# Nanobody design review: a bacterial VapC toxin

Target, a type II toxin-antitoxin system VapC family toxin: MKIRNVVIDTNALISFVTDRDHNQQAKVAWLLENAAKLHFTIFCPLNVITEFVYVLLNIYRVPKTTVKQMVSDFIVMPGVEIVTDLDFEIFFSIWPDHVSDYGDAIVAAVCKTKKGAYVATFDRKFRKDLEKLGVRVYNFSQPS

Starting nanobody: EVQLVESGGGLVQAGGSLRLSCVASGITIETRYMAWYRQPPGNERDWVATIFYSFITYADSVKGRFTVSRDNAKNTLYLQMNSLEPEDTATYYCWDLGSNIWGQGTLVTVSS

Structure prediction before any mutation:
């Protein structure tokens, strides 16, 4: 199967749009380009957008009007789907016992609702938590 | 140090065309999330277009008339403006997300 379902987390999205890690930026850019070619569907939980906006406004000091346009551009990218719902039964089976970060637990819960999905994250602790849960983690080192 | 330098502005009659350039240094534009904005006289800065890899989006007011492109060898972002209208009169800026740097702008005046 050539098409993969991927759930992106906040750290990956920030690395995509900033200079903080050029290797991570290139890897996420590749993923998004391949989603536009219908090789992937990228699911973005709404809380990831909220956290993304917070980081850009408060840490990177990007003007609000610019952040609005960045979010507008992202939500209409081909192959990107925003996930606005959450299965709370799945979520509470994960948070806080298996994934202590509330936002990360939402990402994990959304991934469990998407058939055959992977979480795309650069956070090593979150990766370990996901693996213990049996949630697939996208390997950025593999060409696809 | 990141620098963006816009050029190509000038006076043009309604219906005419101009191509703006944004020459970048300190970054490689091929992989950058970049945008064109414009500031009409006495008004706030308005978004015009965004480019990131193969993703290009335009404001409704310019869609079909303006085209963004880049020449990676010259490290230059372009804005091709066709069918210009007096409402397109503004100072045009390019912007790079990663550095949060704006150029100093280039003035476009469209006469009726």
């Amino acid at each position: 199967m050539k098409i993969r379902n991927v759930v992106i987390d906040t750290n990956a999205l920030i690395s995509f749009v900033t200079d903080r890690d050029h290797n991570q930026q290139a890897k996420v850019a590749w993923l998004l380009e391949n989603a536009a070619k219908l090789h992937f569907t990228i699911f973005c939980p709404l809380n990831v957008i909220t956290e993304f906006v917070y980081v850009l406004l408060n840490i990177y000091r990007v003007p609000k009007t610019t952040v609005k346009q960045m979010v507008s551009d992202f939500i209409v990218m081909p192959g990107v789907e925003i996930v606005t719902d959450l299965d709370f039964e799945i979520f509470f089976s994960i948070w806080p016992d298996h994934v202590s970060d509330y936002g990360d637990a939402i990402v994990a819960a959304v991934c469990k609702t998407k058939k055959g999905a992977y979480v795309a994250t650069f956070d090593r602790k979150f990766r370990k938590d996901l693996e213990k849960l049996g949630v697939r983690v996208y390997n950025f080192s593999q060409p696809s | 140090e990141v620098q963006l330098v816009e050029s190509g502005g000038g006076l043009v009659q309604a219906g005419g065309s101009l191509r703006l350039s944004c020459v970048a240094s300190g970054i490689t534009i091929e992989t950058r999330y970049m945008a064109w904005y414009r500031q009409p006289p006495g008004n706030e800065r308005d978004w015009v277009a965004t480019i990131f890899y193969s993703f290009i989006t335009y404001a409704d007011s310019v869609k079909g008339r303006f085209t963004v492109s880049r020449d990676n060898a010259k490290n230059t972002l372009y804005l091709q403006m066709n069918s210009l209208e007096p409402e397109d009169t503004a100072t045009y800026y390019c912007w790079d997300l990663g550095s949060n740097i704006w150029g100093q702008g280039t003035l476009v005046t469209v006469s009726s």

The site on the target was mostly helical. It combined nonpolar residues such as Phe16, Trp30, Val62 and Met77 with the acidic Asp19, Glu33 and Asp73. Numbering is sequential along each chain and follows no antibody scheme.

All structures and outcomes here came from computational prediction, and none was measured. Each trial was built on the working design, the best found up to that point. The starting nanobody could not be placed on the target with confidence.

## The CDR loops across the site

Trial 1, Tyr53Asp/Asn100Met, gave a far better predicted binder and became the working design. A defined pose emerged, with Met100 in CDR3 resting against the target's Tyr60 and Val62, suitable partners for a flexible nonpolar chain. Asp53 in CDR2 formed a salt bridge with the target's Lys37 but also lay against the like-charged Glu33. Neither replacement could be credited alone.

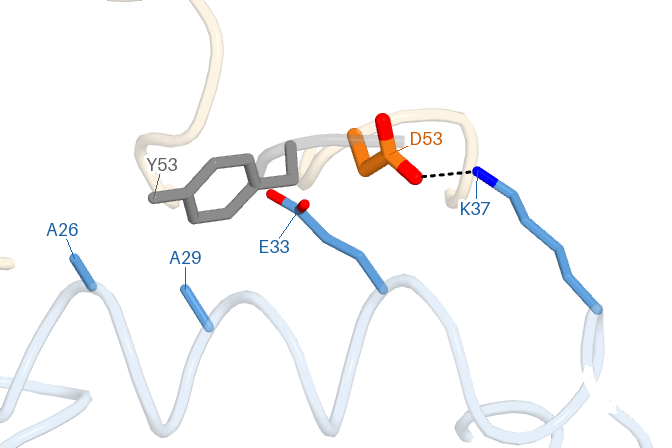
Tyr53Asp near target Ala26, Ala29, Glu33 and Lys37, with the old side chain gray, the new one orange and target residues blue. In every panel, a dashed line is a polar contact in that particular model; some don't hold up in repeat predictions, and the text doesn't count them.

Trial 2, Arg32Gln/Phe52Ser, was predicted to be very harmful. Arg32 in CDR1 had formed a salt bridge with the target's Asp19, while Phe52 in CDR2 had nestled among its Phe16, Ala29, Leu32, Glu33 and Met77. The variant had no reliable pose, and either the lost charge or the lost ring could have been responsible.

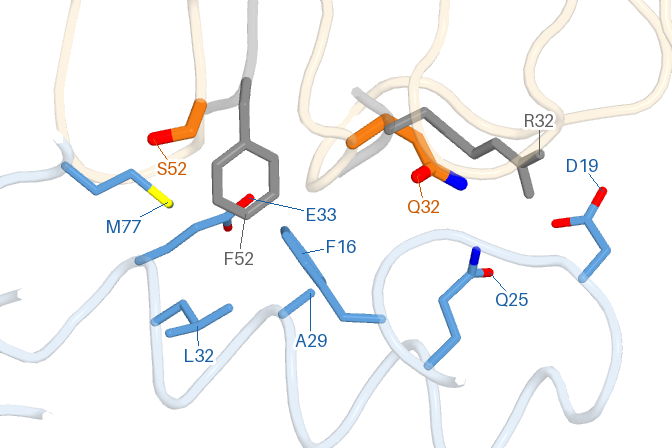
Arg32Gln/Phe52Ser with target Phe16, Asp19, Gln25, Ala29, Leu32, Glu33 and Met77.

Trial 3, Phe52Leu/Phe55Leu, produced a much poorer predicted binder. Phe55, also in CDR2, had covered the target's Asp73, Val76, Met77 and Pro78. With both rings replaced, the pose became uncertain. Leucine is nonpolar too, so at least one position probably needed the size or flat shape of phenylalanine.

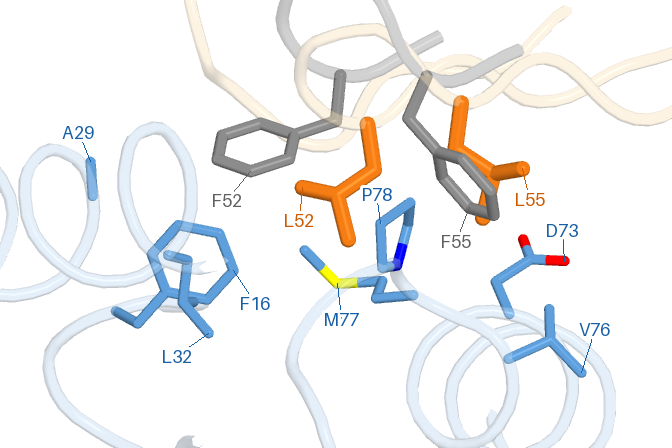
Phe52Leu/Phe55Leu with target Phe16, Ala29, Leu32, Asp73, Val76, Met77 and Pro78.

In trial 4, Phe55Tyr was predicted to be harmful. Tyr55 still reached the target's Pro78 but left Asp73, Val76 and Met77. The added hydroxyl may have fitted poorly against this largely nonpolar patch.

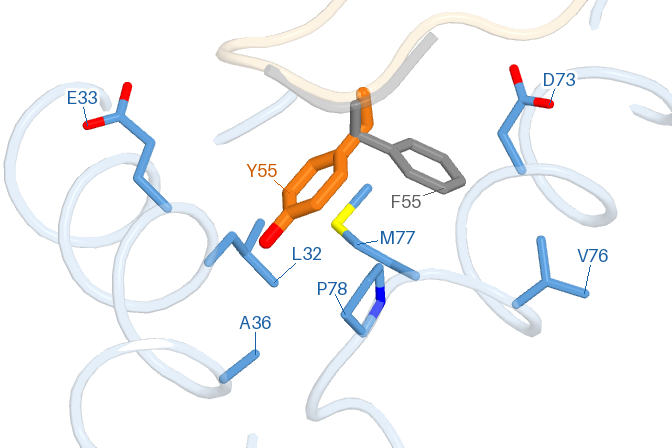
Phe55Tyr with target Leu32, Glu33, Ala36, Asp73, Val76, Met77 and Pro78.

Gly98Ser, in trial 5, made a far poorer predicted binder. Gly98 in CDR3 had shared a backbone hydrogen bond with the target's Asp19, and the variant could not be placed reliably. The contacts did not explain so large an effect from so small a side chain.

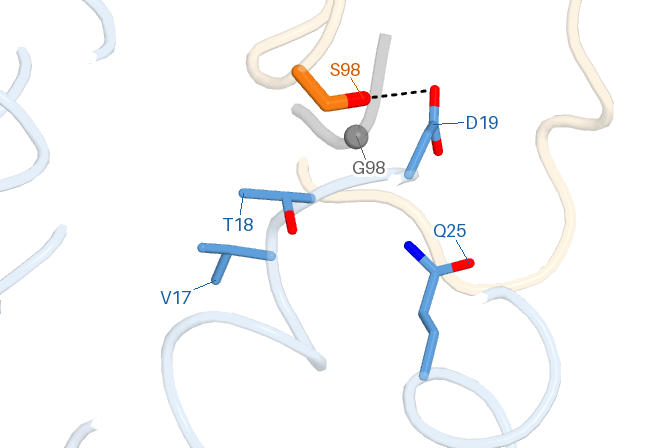
Gly98Ser with target Val17, Thr18, Asp19 and Gln25.

Trial 6, Tyr33Arg, was predicted to be strongly harmful. Tyr33 in CDR1 had leaned on the target's Asp73 and hydrogen-bonded to it. Arginine could in principle pair with that acid, yet no dependable pose remained, suggesting that the ring and its precisely placed hydroxyl mattered more than an opposite charge.

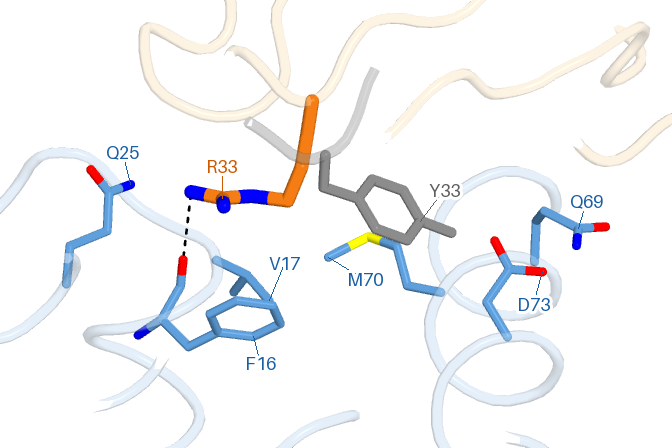
Tyr33Arg with target Phe16, Val17, Gln25, Gln69, Met70 and Asp73.

## Around the target's Trp30 and Glu33

Trial 7, Asp53Phe, yielded a better predicted binder and was carried forward. It gave up the salt bridge to the target's Lys37, removed the charge conflict with Glu33, and laid a ring across Ala29, Trp30 and Glu33. The binder's Thr31, Arg32 and Tyr33 gained contacts with the target's Trp30, Gln25 and Met77, respectively, while its Phe52 left Glu33. Nonpolar contact and relief from repulsion probably outweighed the lost ion pair.

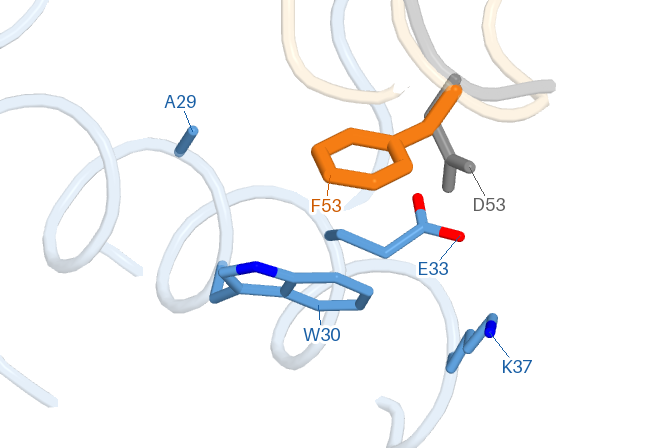
Asp53Phe with target Ala29, Trp30, Glu33 and Lys37.

In trial 8, Phe52Pro/Ser54Val was predicted to be very harmful. Phe52 had sat against the target's Phe16, Ala29, Leu32 and Met77, whereas Ser54 had only grazed Glu33. The variant had no settled pose. Proline removes the aromatic ring and constrains the backbone, making it a plausible cause, though valine could also have distorted CDR2.

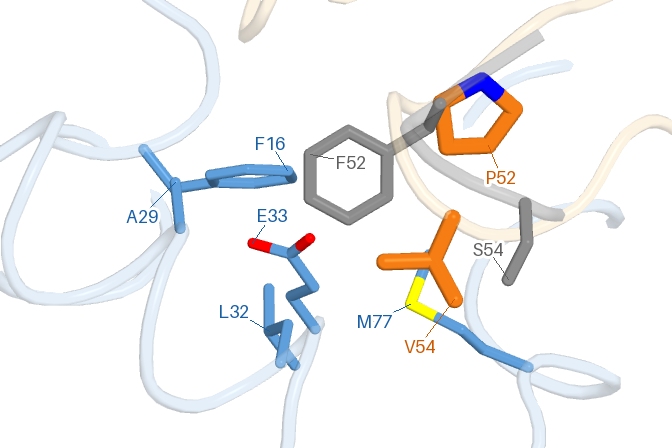
Phe52Pro/Ser54Val with target Phe16, Ala29, Leu32, Glu33 and Met77.

A much poorer predicted binder came from trial 9, Thr31Ile/Met100Ala. In CDR1, Ile31 met the target's Ala26 instead of Trp30. Ala100 merely brushed the target's Thr66, apparently too short to reach Tyr60 and Val62 as methionine had. The binder's Thr50 also lost its hold on the target's Asp73, and Phe55 left the target's Met77. The two replacements' effects could not be separated.

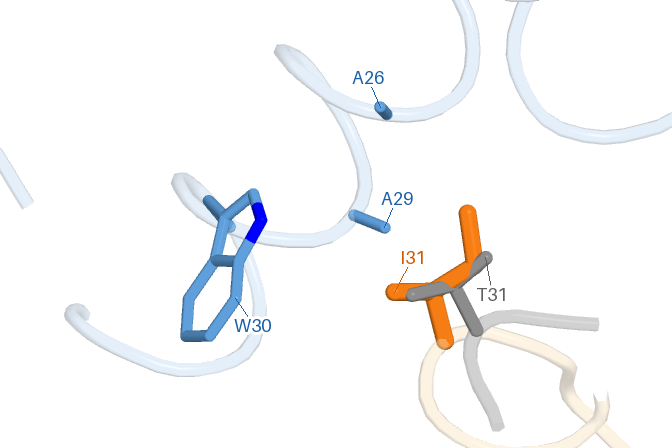
Thr31Ile with target Ala26, Ala29 and Trp30.

Trial 10, Phe53Tyr/Trp95Met, was predicted to be highly harmful. Tyr53 stayed against the target's Ala29 and Glu33 but lost Trp30. In CDR3, Trp95 had covered the target's Thr66 and Met70, while the slimmer Met95 found no lasting partner. The binder's Thr31 and Phe52 lost contacts too, and its Tyr33 traded the target's Met77 for Val17. Either replacement could have loosened the fit.

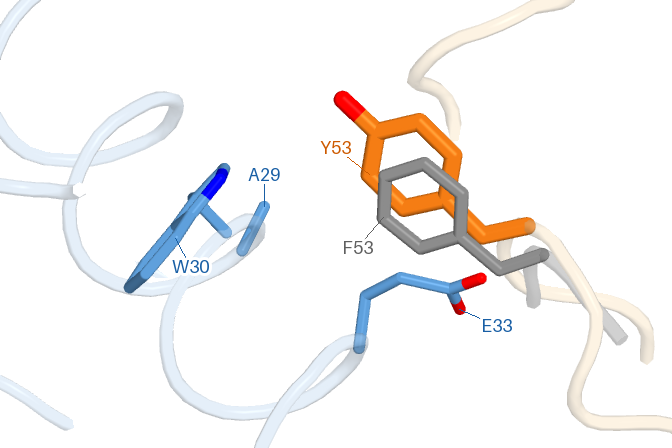
Phe53Tyr with target Ala29, Trp30 and Glu33.

## The target's Asp19 loop and the CDR2 surface

Trial 11, Thr31Asn/Gly98Asn, gave a poorer predicted binder. Asn31 lost threonine's contact with the target's Trp30, and Asn98 lay against the target's Thr18 and Asp19 without glycine's backbone hydrogen bond. The pose shifted, bringing new contacts for the binder's Phe53 and Ser54 but ending its Tyr33 packing against the target's Asp73 and Met77. The new arrangement apparently did not repay these losses.

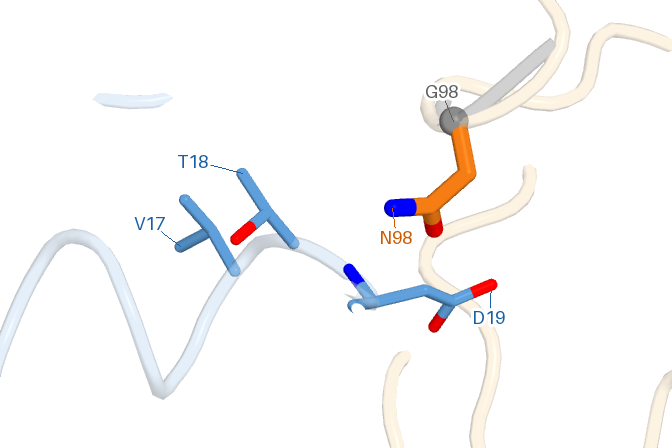
Gly98Asn with target Val17, Thr18 and Asp19, the old binder superimposed on the new pose.

Gly98His, in trial 12, was predicted to be harmless but offered no clear gain, so it was not kept. His98 preserved the backbone bond to the target's Asp19, hydrogen-bonded to the Phe16 backbone, and touched Phe16, Val17 and Gln25. The binder's Glu30 and Thr31 gained contacts, while its Arg32 lost the target's Gln25 and its Trp95 lost the target's Met70. There was evidently room for a ring, but gains and losses seemed to cancel.

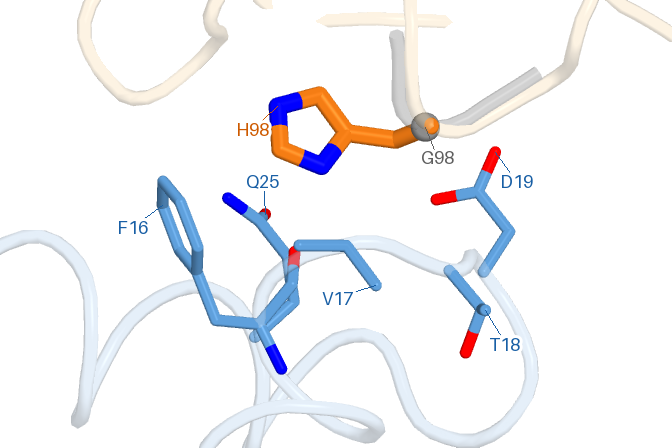
Gly98His with target Phe16, Val17, Thr18, Asp19 and Gln25.

Trial 13, Phe52Met/Phe55Arg, was a far poorer predicted binder. Both rings that had flanked the target's Met77 were gone, and the pose was again unresolved. A flexible methionine and a charged arginine probably could not cover that nonpolar surface as well.

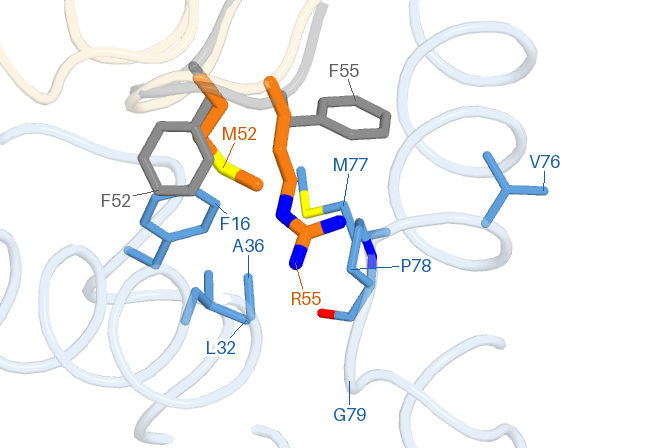
Phe52Met/Phe55Arg with target Phe16, Leu32, Ala36, Val76, Met77, Pro78 and Gly79, the variant superimposed on the earlier design's pose.

Trial 14, Thr57Asn/Gly98Ser, was predicted to be helpful and became the working design. Asn57 in CDR2 hydrogen-bonded to the target's Asp73, as threonine had. Ser98 kept the backbone bond to the target's Asp19, added a hydrogen bond to the Phe16 backbone and touched Thr18. The binder's Thr31 gained a backbone bond to the target's Gln25, while its Phe55 left the target's Pro78. Since Gly98Ser alone had been very harmful in trial 5, its effect apparently depended on Phe53, Asn57 or both, and it could not take sole credit.

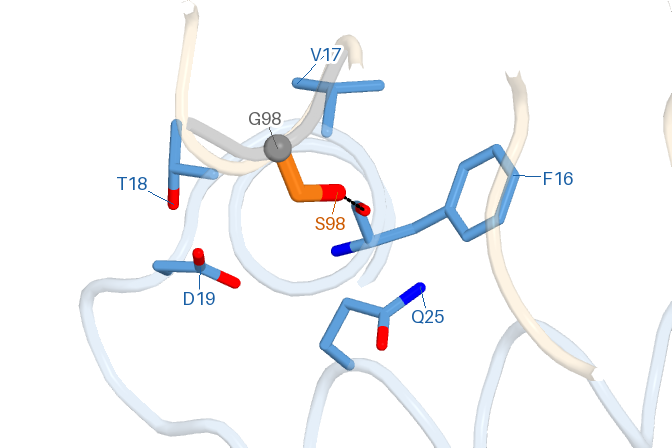
Gly98Ser with target Phe16, Val17, Thr18, Asp19 and Gln25.

In trial 15, Ser54Gly was predicted to be very harmful. Ser54 had only skimmed the target's Glu33, and glycine made no stable contact. Despite gains for the binder's Tyr37, Phe55 and Ser98, its Thr31 lost the target's Gln25 and Trp30, and its Tyr33 lost the target's Met77. Direct contact explained little here, but serine may have helped hold CDR2 in shape.

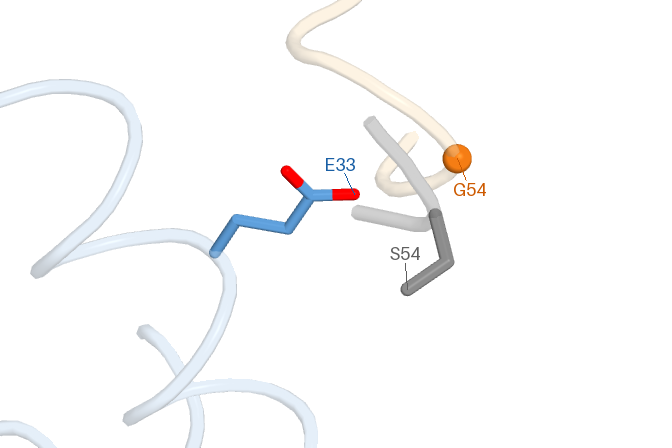
Ser54Gly with target Glu33.

## The interface as a whole

The best design came from trial 14 and differed from the start by Tyr53Phe/Thr57Asn/Gly98Ser/Asn100Met. It was a far better predicted binder than the start, with a moderately confident modelled interface.

Final nanobody: EVQLVESGGGLVQAGGSLRLSCVASGITIETRYMAWYRQPPGNERDWVATIFFSFINYADSVKGRFTVSRDNAKNTLYLQMNSLEPEDTATYYCWDLSSMIWGQGTLVTVSS

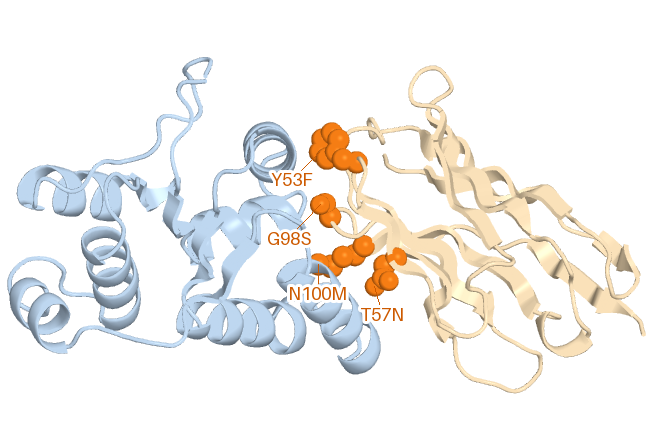
The final complex, with the target pale blue, the binder pale orange and side chains that differ from the start as orange spheres.

The predictions favored phenylalanines at binder positions 52, 53 and 55, covering the target's Phe16, Ala29, Trp30, Leu32, Val76 and Met77. They also favored designs that surrounded the target's Asp73 with neutral hydrogen-bond donors: Tyr33, Thr50 and Asn57. At the target's Asp19, the preferred design supplied a positive charge from Arg32 and backbone bonds from Ser98 and Ser99, although serine at 98 depended on context. Further binder contacts came from Thr31 at the target's Trp30, the bulky Trp95 at its Thr66, and the long nonpolar Met100 at its Tyr60 and Val62.

Single replacements argued against arginine at binder position 33, aspartate rather than phenylalanine at 53, glycine at 54 and tyrosine at 55. Every design lacking Phe52 lost its pose, so that ring appeared worth keeping, but its role, like those of binder residues 31, 32, 57, 95 and 100, was tested only through paired replacements.